A minibinder against a Lokiarchaeota carbohydrate kinase

The starting design is an 80-residue minibinder that lays a strand and a helix against a carbohydrate kinase family protein from a Candidatus Lokiarchaeota archaeon, possibly just one domain of it. All structures and shifts in binding described here are computed, not measured.

Target: MVKDFDVICIGAALVDIIAKIKRHPIEDDEIYVPNLQLMSGGAAANTAYSCALLGLKVAFLGKIGYKDEFGKKIINDFKEVSLNITLIKYSQEQSTGLAYVAIEKSGDRRIYAYSGAANSLSSEEIKSEEILKAKTIFLSSLKNLEPFKKAAKIEKKKIYQ

Starting design: MRVRVFRDEDGNYIIIYRDPDGNEFVIVTPLDTGEDALEIAARILLVQAQLSGFSVVEFDTEDEELRELVERVLERLRRR

The predicted pose of the binder on its target:
Amino acid sequence: MVKDFDVICIGAALVDIIAKIKRHPIEDDEIYVPNLQLMSGGAAANTAYSCALLGLKVAFLGKIGYKDEFGKKIINDFKEVSLNITLIKYSQEQSTGLAYVAIEKSGDRRIYAYSGAANSLSSEEIKSEEILKAKTIFLSSLKNLEPFKKAAKIEKKKIYQ
Amino acid sequence: MRVRVFRDEDGNYIIIYRDPDGNEFVIVTPLDTGEDALEIAARILLVQAQLSGFSVVEFDTEDEELRELVERVLERLRRR
């Protein structure tokens, strides 16, 4: 049986904003960040990216903001490794997710996470004809578990009942 | 990295991992896709180990036959 993909990775794609700092600010404080690094992130997106680098045929299924710059960065990063983007869903109400990661030299980090469009992925956006294109699915945590449950049900043999 | 591996009542391979930060992933591999799908699952596990900084994948499973099969596939992939 020929499948389009080795794996569909389902979950969040977001942009990590990495701030390496000397100290975390205290209440009503302001510190200056000497260097910012933007990296595409999200557990499912990172897994998809790495699997594609290894030569697997990978698609990513998740939701990003429509026509926003962070979503564009994610799409471009996926294209760099020939990761399939045709299953990505787009939100017109929510922007692409992001995580602001402040890291002290000690390794102590504090993270402000905005799930954004990623958390708006719905069960209705999980299509059986898309899920069935893959030999395997990889599911990484979303706060809303219903699309995960649907994707898992479709991949299991009982979905045709 | 420690993963839970089992076969569900319909014969699908299910691999579950929870990292120290509480993040989870699940891999679902229907048995009827053959040993090809097990190799794909093993490659995904190697990716997860690399992303998490582990050099070793450990299995927590009651299915020793499945554990041995997955370990054998992982060893084969590491040899190139």

The binder's third strand pairs with the target, E24, V26 and V28 making backbone hydrogen bonds to target S141, L139 and I137. Binder F25, I27, I44 and Q48 gather around target F138. The first helix runs from D36, salt-bridged to target K135, to V47 and L51, which rest on a target helix. This design is the first template, the best so far, on which each variant is built.

N12F+D21E+I27V ranks worse. On the second strand, F12 extends the asparagine's contact with target K156 to E155 and I159, while loop residue E21 only grazes target R109. V27 still meets target F138, but with one carbon fewer, which may outweigh the added contacts.

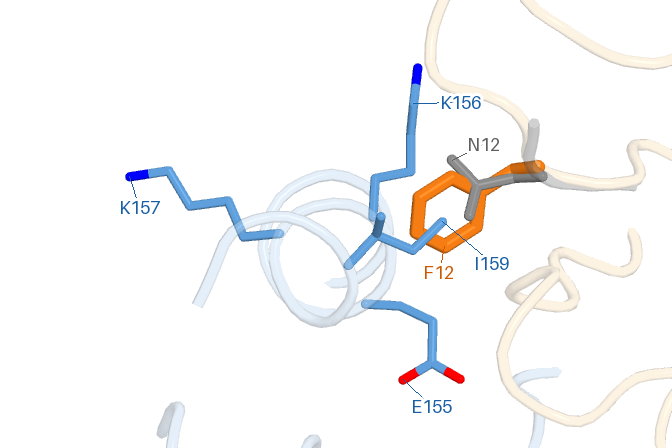
N12F near target E155, K156, K157 and I159, with the old side chain gray, the new one orange and target residues blue. Dashes in these pictures mark polar contacts in a single prediction; the text follows the consensus of the predictions, so the two can differ.

D32G+Q48N comes out about level in the prediction, and the template stays. Loop position 32 has no steady target contact either way. On the helix, the shorter N48 keeps both the hydrogen bond to target T47 and the contact with F138, so either amide seems to serve.

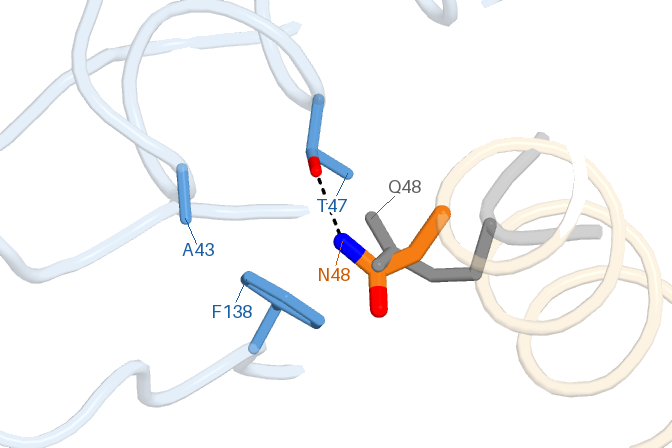
Q48N with target A43, T47 and F138.

E24L+D32N is expected to reduce affinity. L24 retains the backbone pairing with target S141, and N32 merely brushes target K158 and I159. Each change removes a negative charge, but the contacts offer no clear explanation.

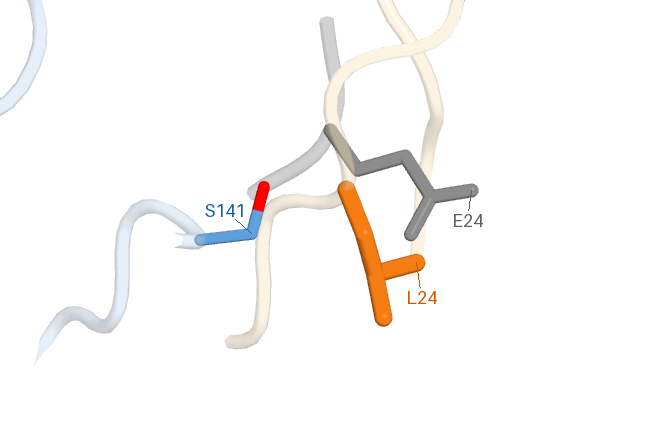
E24L beside target S141.

T29N+P30A+V47Q comes out far behind in the prediction. N29 gains a hydrogen bond to target T136, and A30 touches target K158 where proline touched E155. On the helix, V47 sat against target T47, S50 and C51; the longer, polar glutamine meets S50 and L54 instead. Binder Q48 also loses target F138, and L51 loses N46, suggesting a poorly seated helix.

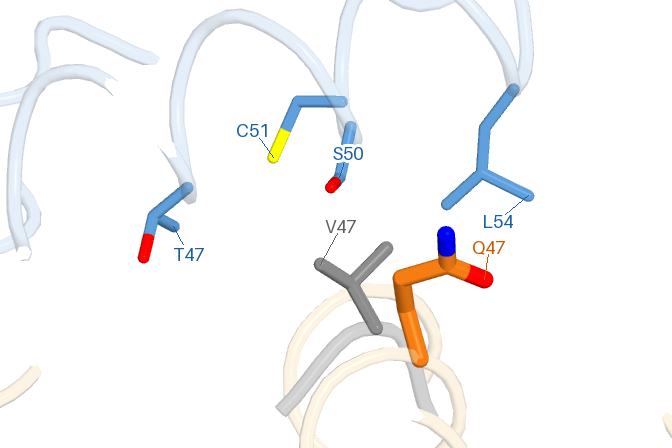
V47Q among target T47, S50, C51 and L54.

D36E+I40M is predicted to impair binding sharply. E36 preserves the salt bridge to target K135. A turn along the helix, I40 lay against target D6 and K135, whereas methionine keeps D6 and trades K135 for L56. A compact, branched side chain may fit better, though the longer acid could share the blame.

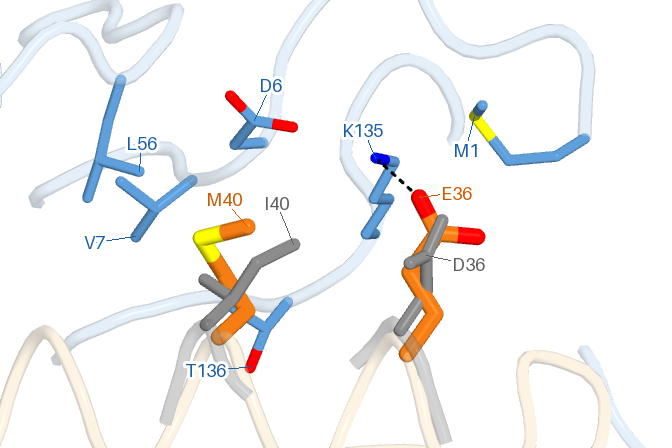
I40M and D36E near target D6, L56, K135 and T136.

E24S+D36W is inferior by the score. S24 loses the backbone bond to target S141 and only skims that strand. W36 lies against target K135 but cannot replace the aspartate's salt bridge. Either loss could matter.

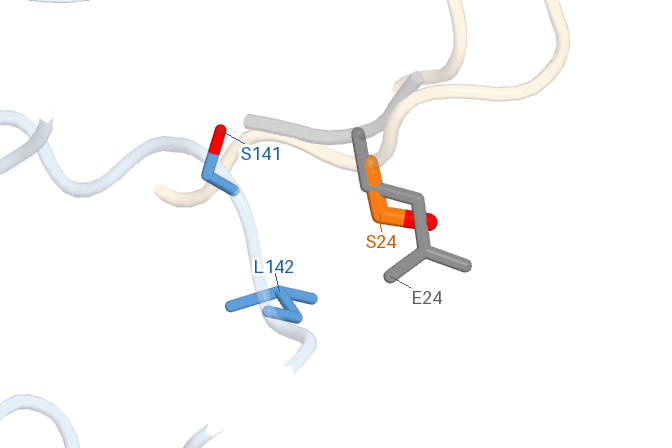
E24S with target S141 and L142.

T33Q+I40K ranks far worse. In the loop, Q33 adds only glancing contacts with target K3 and K158. Like methionine, K40 keeps target D6 and exchanges K135 for L56. Even with an aspartate nearby, a long, charged side chain seems a poor substitute for isoleucine.

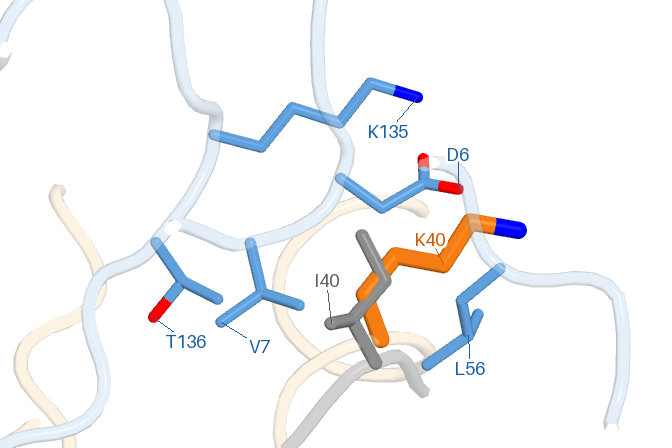
I40K near target D6, V7, L56 and K135.

I27V+I40F is far inferior by the score. The complex cannot be modelled reliably, so there are no new contacts to read. The valine trims a side chain that touched target F138, and the ring may be too bulky for the space beside target D6 and K135.

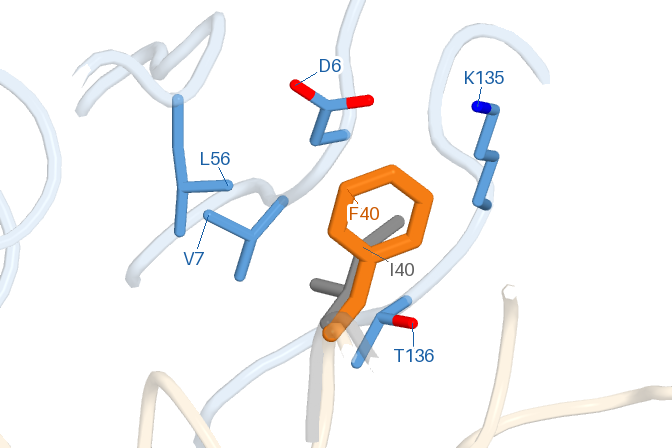
I40F with target D6, V7, L56 and K135.

D21L+E24R+F25M comes out behind in the prediction. L21 hardly reaches target R109, and R24 keeps the backbone pairing with target S141. M25 holds the contact with target F138 and adds S140. Losing the aromatic ring or reversing the charge at 24 could be the cost; the contacts do not settle it.

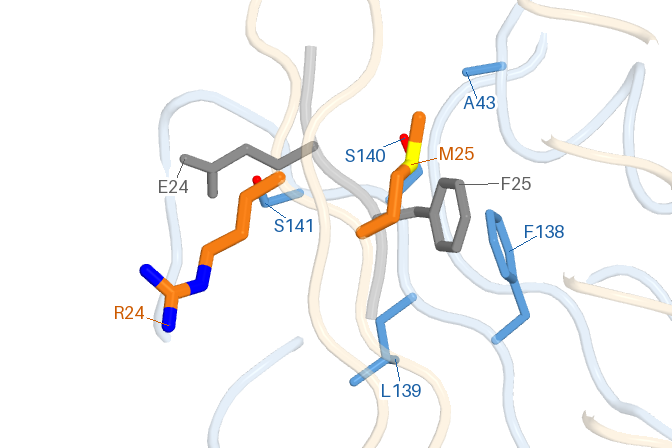
F25M and E24R along target F138, L139, S140 and S141.

F6Y+F25Y+I27V is predicted to impair binding. Position 6, on the first strand, stays clear of the target. Y25 touches target A43 and S140 as well as F138, but so does the unchanged F25 in several variants. V27 now scarcely reaches target F138, again suggesting that isoleucine's extra carbon is useful.

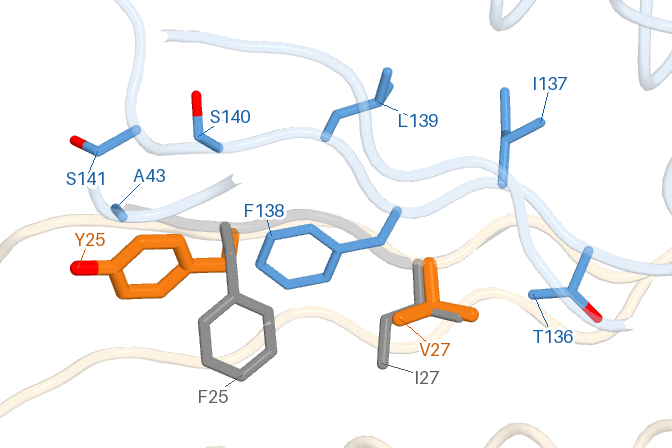
F25Y and I27V near target A43 and residues T136 through S141.

D21A+T29V+S52Q is expected to enhance affinity and becomes the template. Positions 21 and 52 have no steady target contact before or after. On the pairing strand, T29 only grazed target K135 and T136, while valine, with a methyl in place of the hydroxyl, settles against T136. Binder L31 also picks up target I159. Better nonpolar packing is a plausible cause, though T29V is not tested alone.

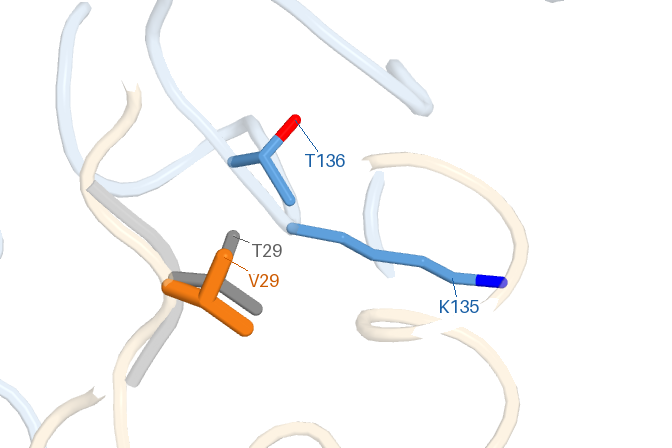
T29V beside target K135 and T136.

E24S+F25Y ranks about the same as this new template and is not kept. S24 bonds to the backbone of target S141, where E24 in the template bonds to S140, and Y25 keeps target F138 while adding S140. Against that, binder D10 loses target Y160 and L31 loses I159. Serine and tyrosine appear tolerable here, at least together.

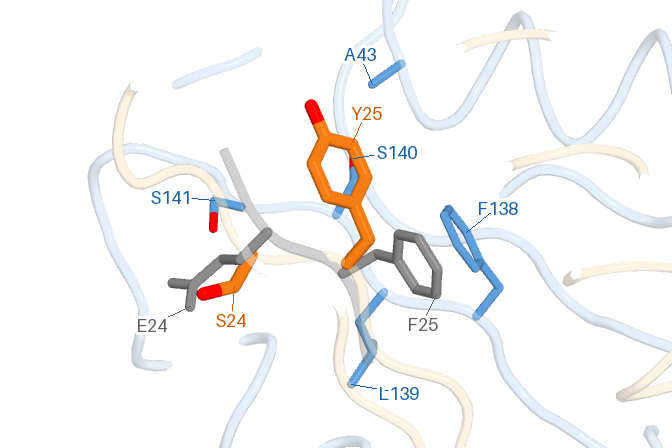
F25Y and E24S with target A43, F138, S140 and S141.

V5A+F25Y+Q48N is expected to reduce affinity. Y25 and N48 preserve the contacts with target F138, and N48 still hydrogen-bonds to target T47. Both have appeared in neutral variants, so suspicion falls on V5A, which makes no steady target contact but might loosen the binder's own core.

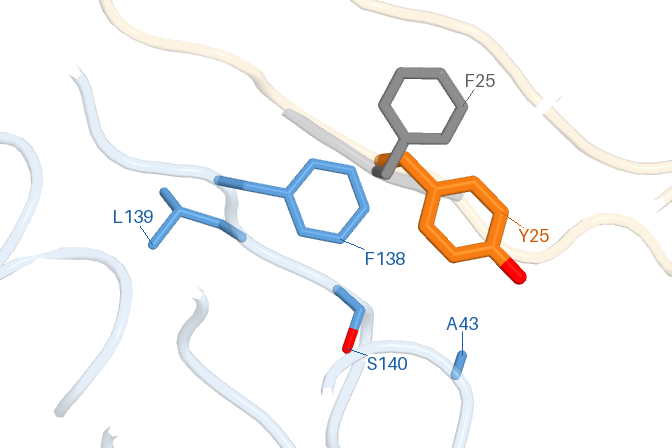
F25Y near target A43, F138, L139 and S140.

I44T+V70L comes out ahead in the prediction, and both changes join the template. I44 touched target V7 and F138; the smaller, still branched threonine keeps F138 and meets C51 instead of V7. L70, on the second helix, is away from the interface, as valine was. Binder D10 gains target K156, while V28 loses side-chain contact with I137 and L31 loses I159. The helix may seat more comfortably, but the credit cannot be divided.

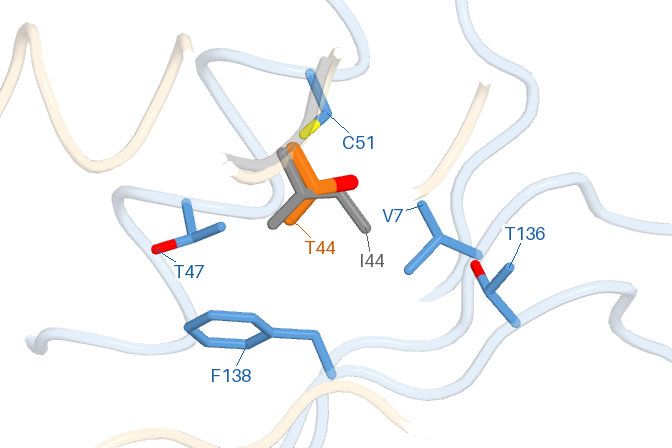
I44T among target V7, T47, C51 and F138.

V29R+P30V+D36F is predicted to impair binding severely. No dependable bound arrangement emerges. The changes replace the valine against target T136 with a long, charged side chain, remove a loop proline, and give up the salt bridge to target K135, any of which might unsettle this end of the interface.

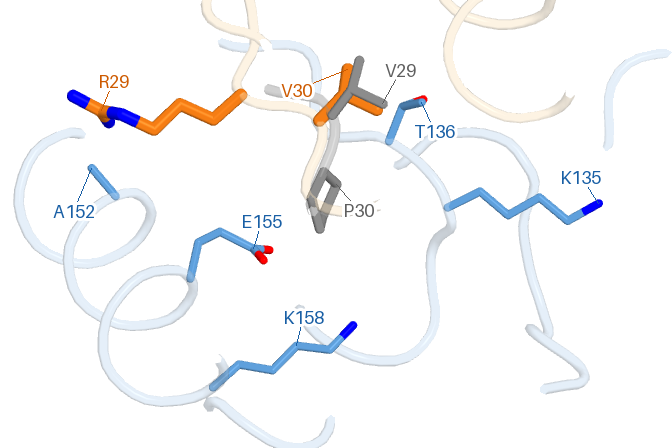
V29R and P30V, laid onto the template's pose, near target K135, T136, E155 and K158.

The best design overall carries D21A+T29V+I44T+S52Q+V70L. It ranks better than the start, and its interface is predicted with confidence.

Final design: MRVRVFRDEDGNYIIIYRDPAGNEFVIVVPLDTGEDALEIAARTLLVQAQLQGFSVVEFDTEDEELRELLERVLERLRRR

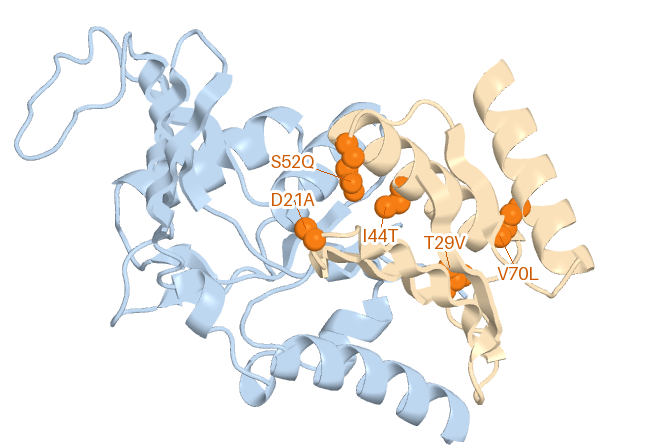
The final complex, with the target pale blue, the binder pale orange and side chains that differ from the start as orange spheres.

For this target, the predictions favor a binder strand that pairs through positions 24, 26 and 28 with target I137, L139 and S141, and side chains that enclose target F138: an aromatic at 25, isoleucine at 27, a small branched residue such as threonine at 44 and an amide at 48 that also reaches target T47. Valine suits 29, against target T136, and 47, against the target helix. Isoleucine at 40 and aspartate at 36 hold the region around target K135, and in the final model binder E9 and D32 pair with target K156 and K158.

The predictions discourage long or bulky side chains at 40, glutamine at 47, a shorter residue at 27 and aromatics in place of the acid at 36. Because every variant combines changes, each of these preferences remains an inference.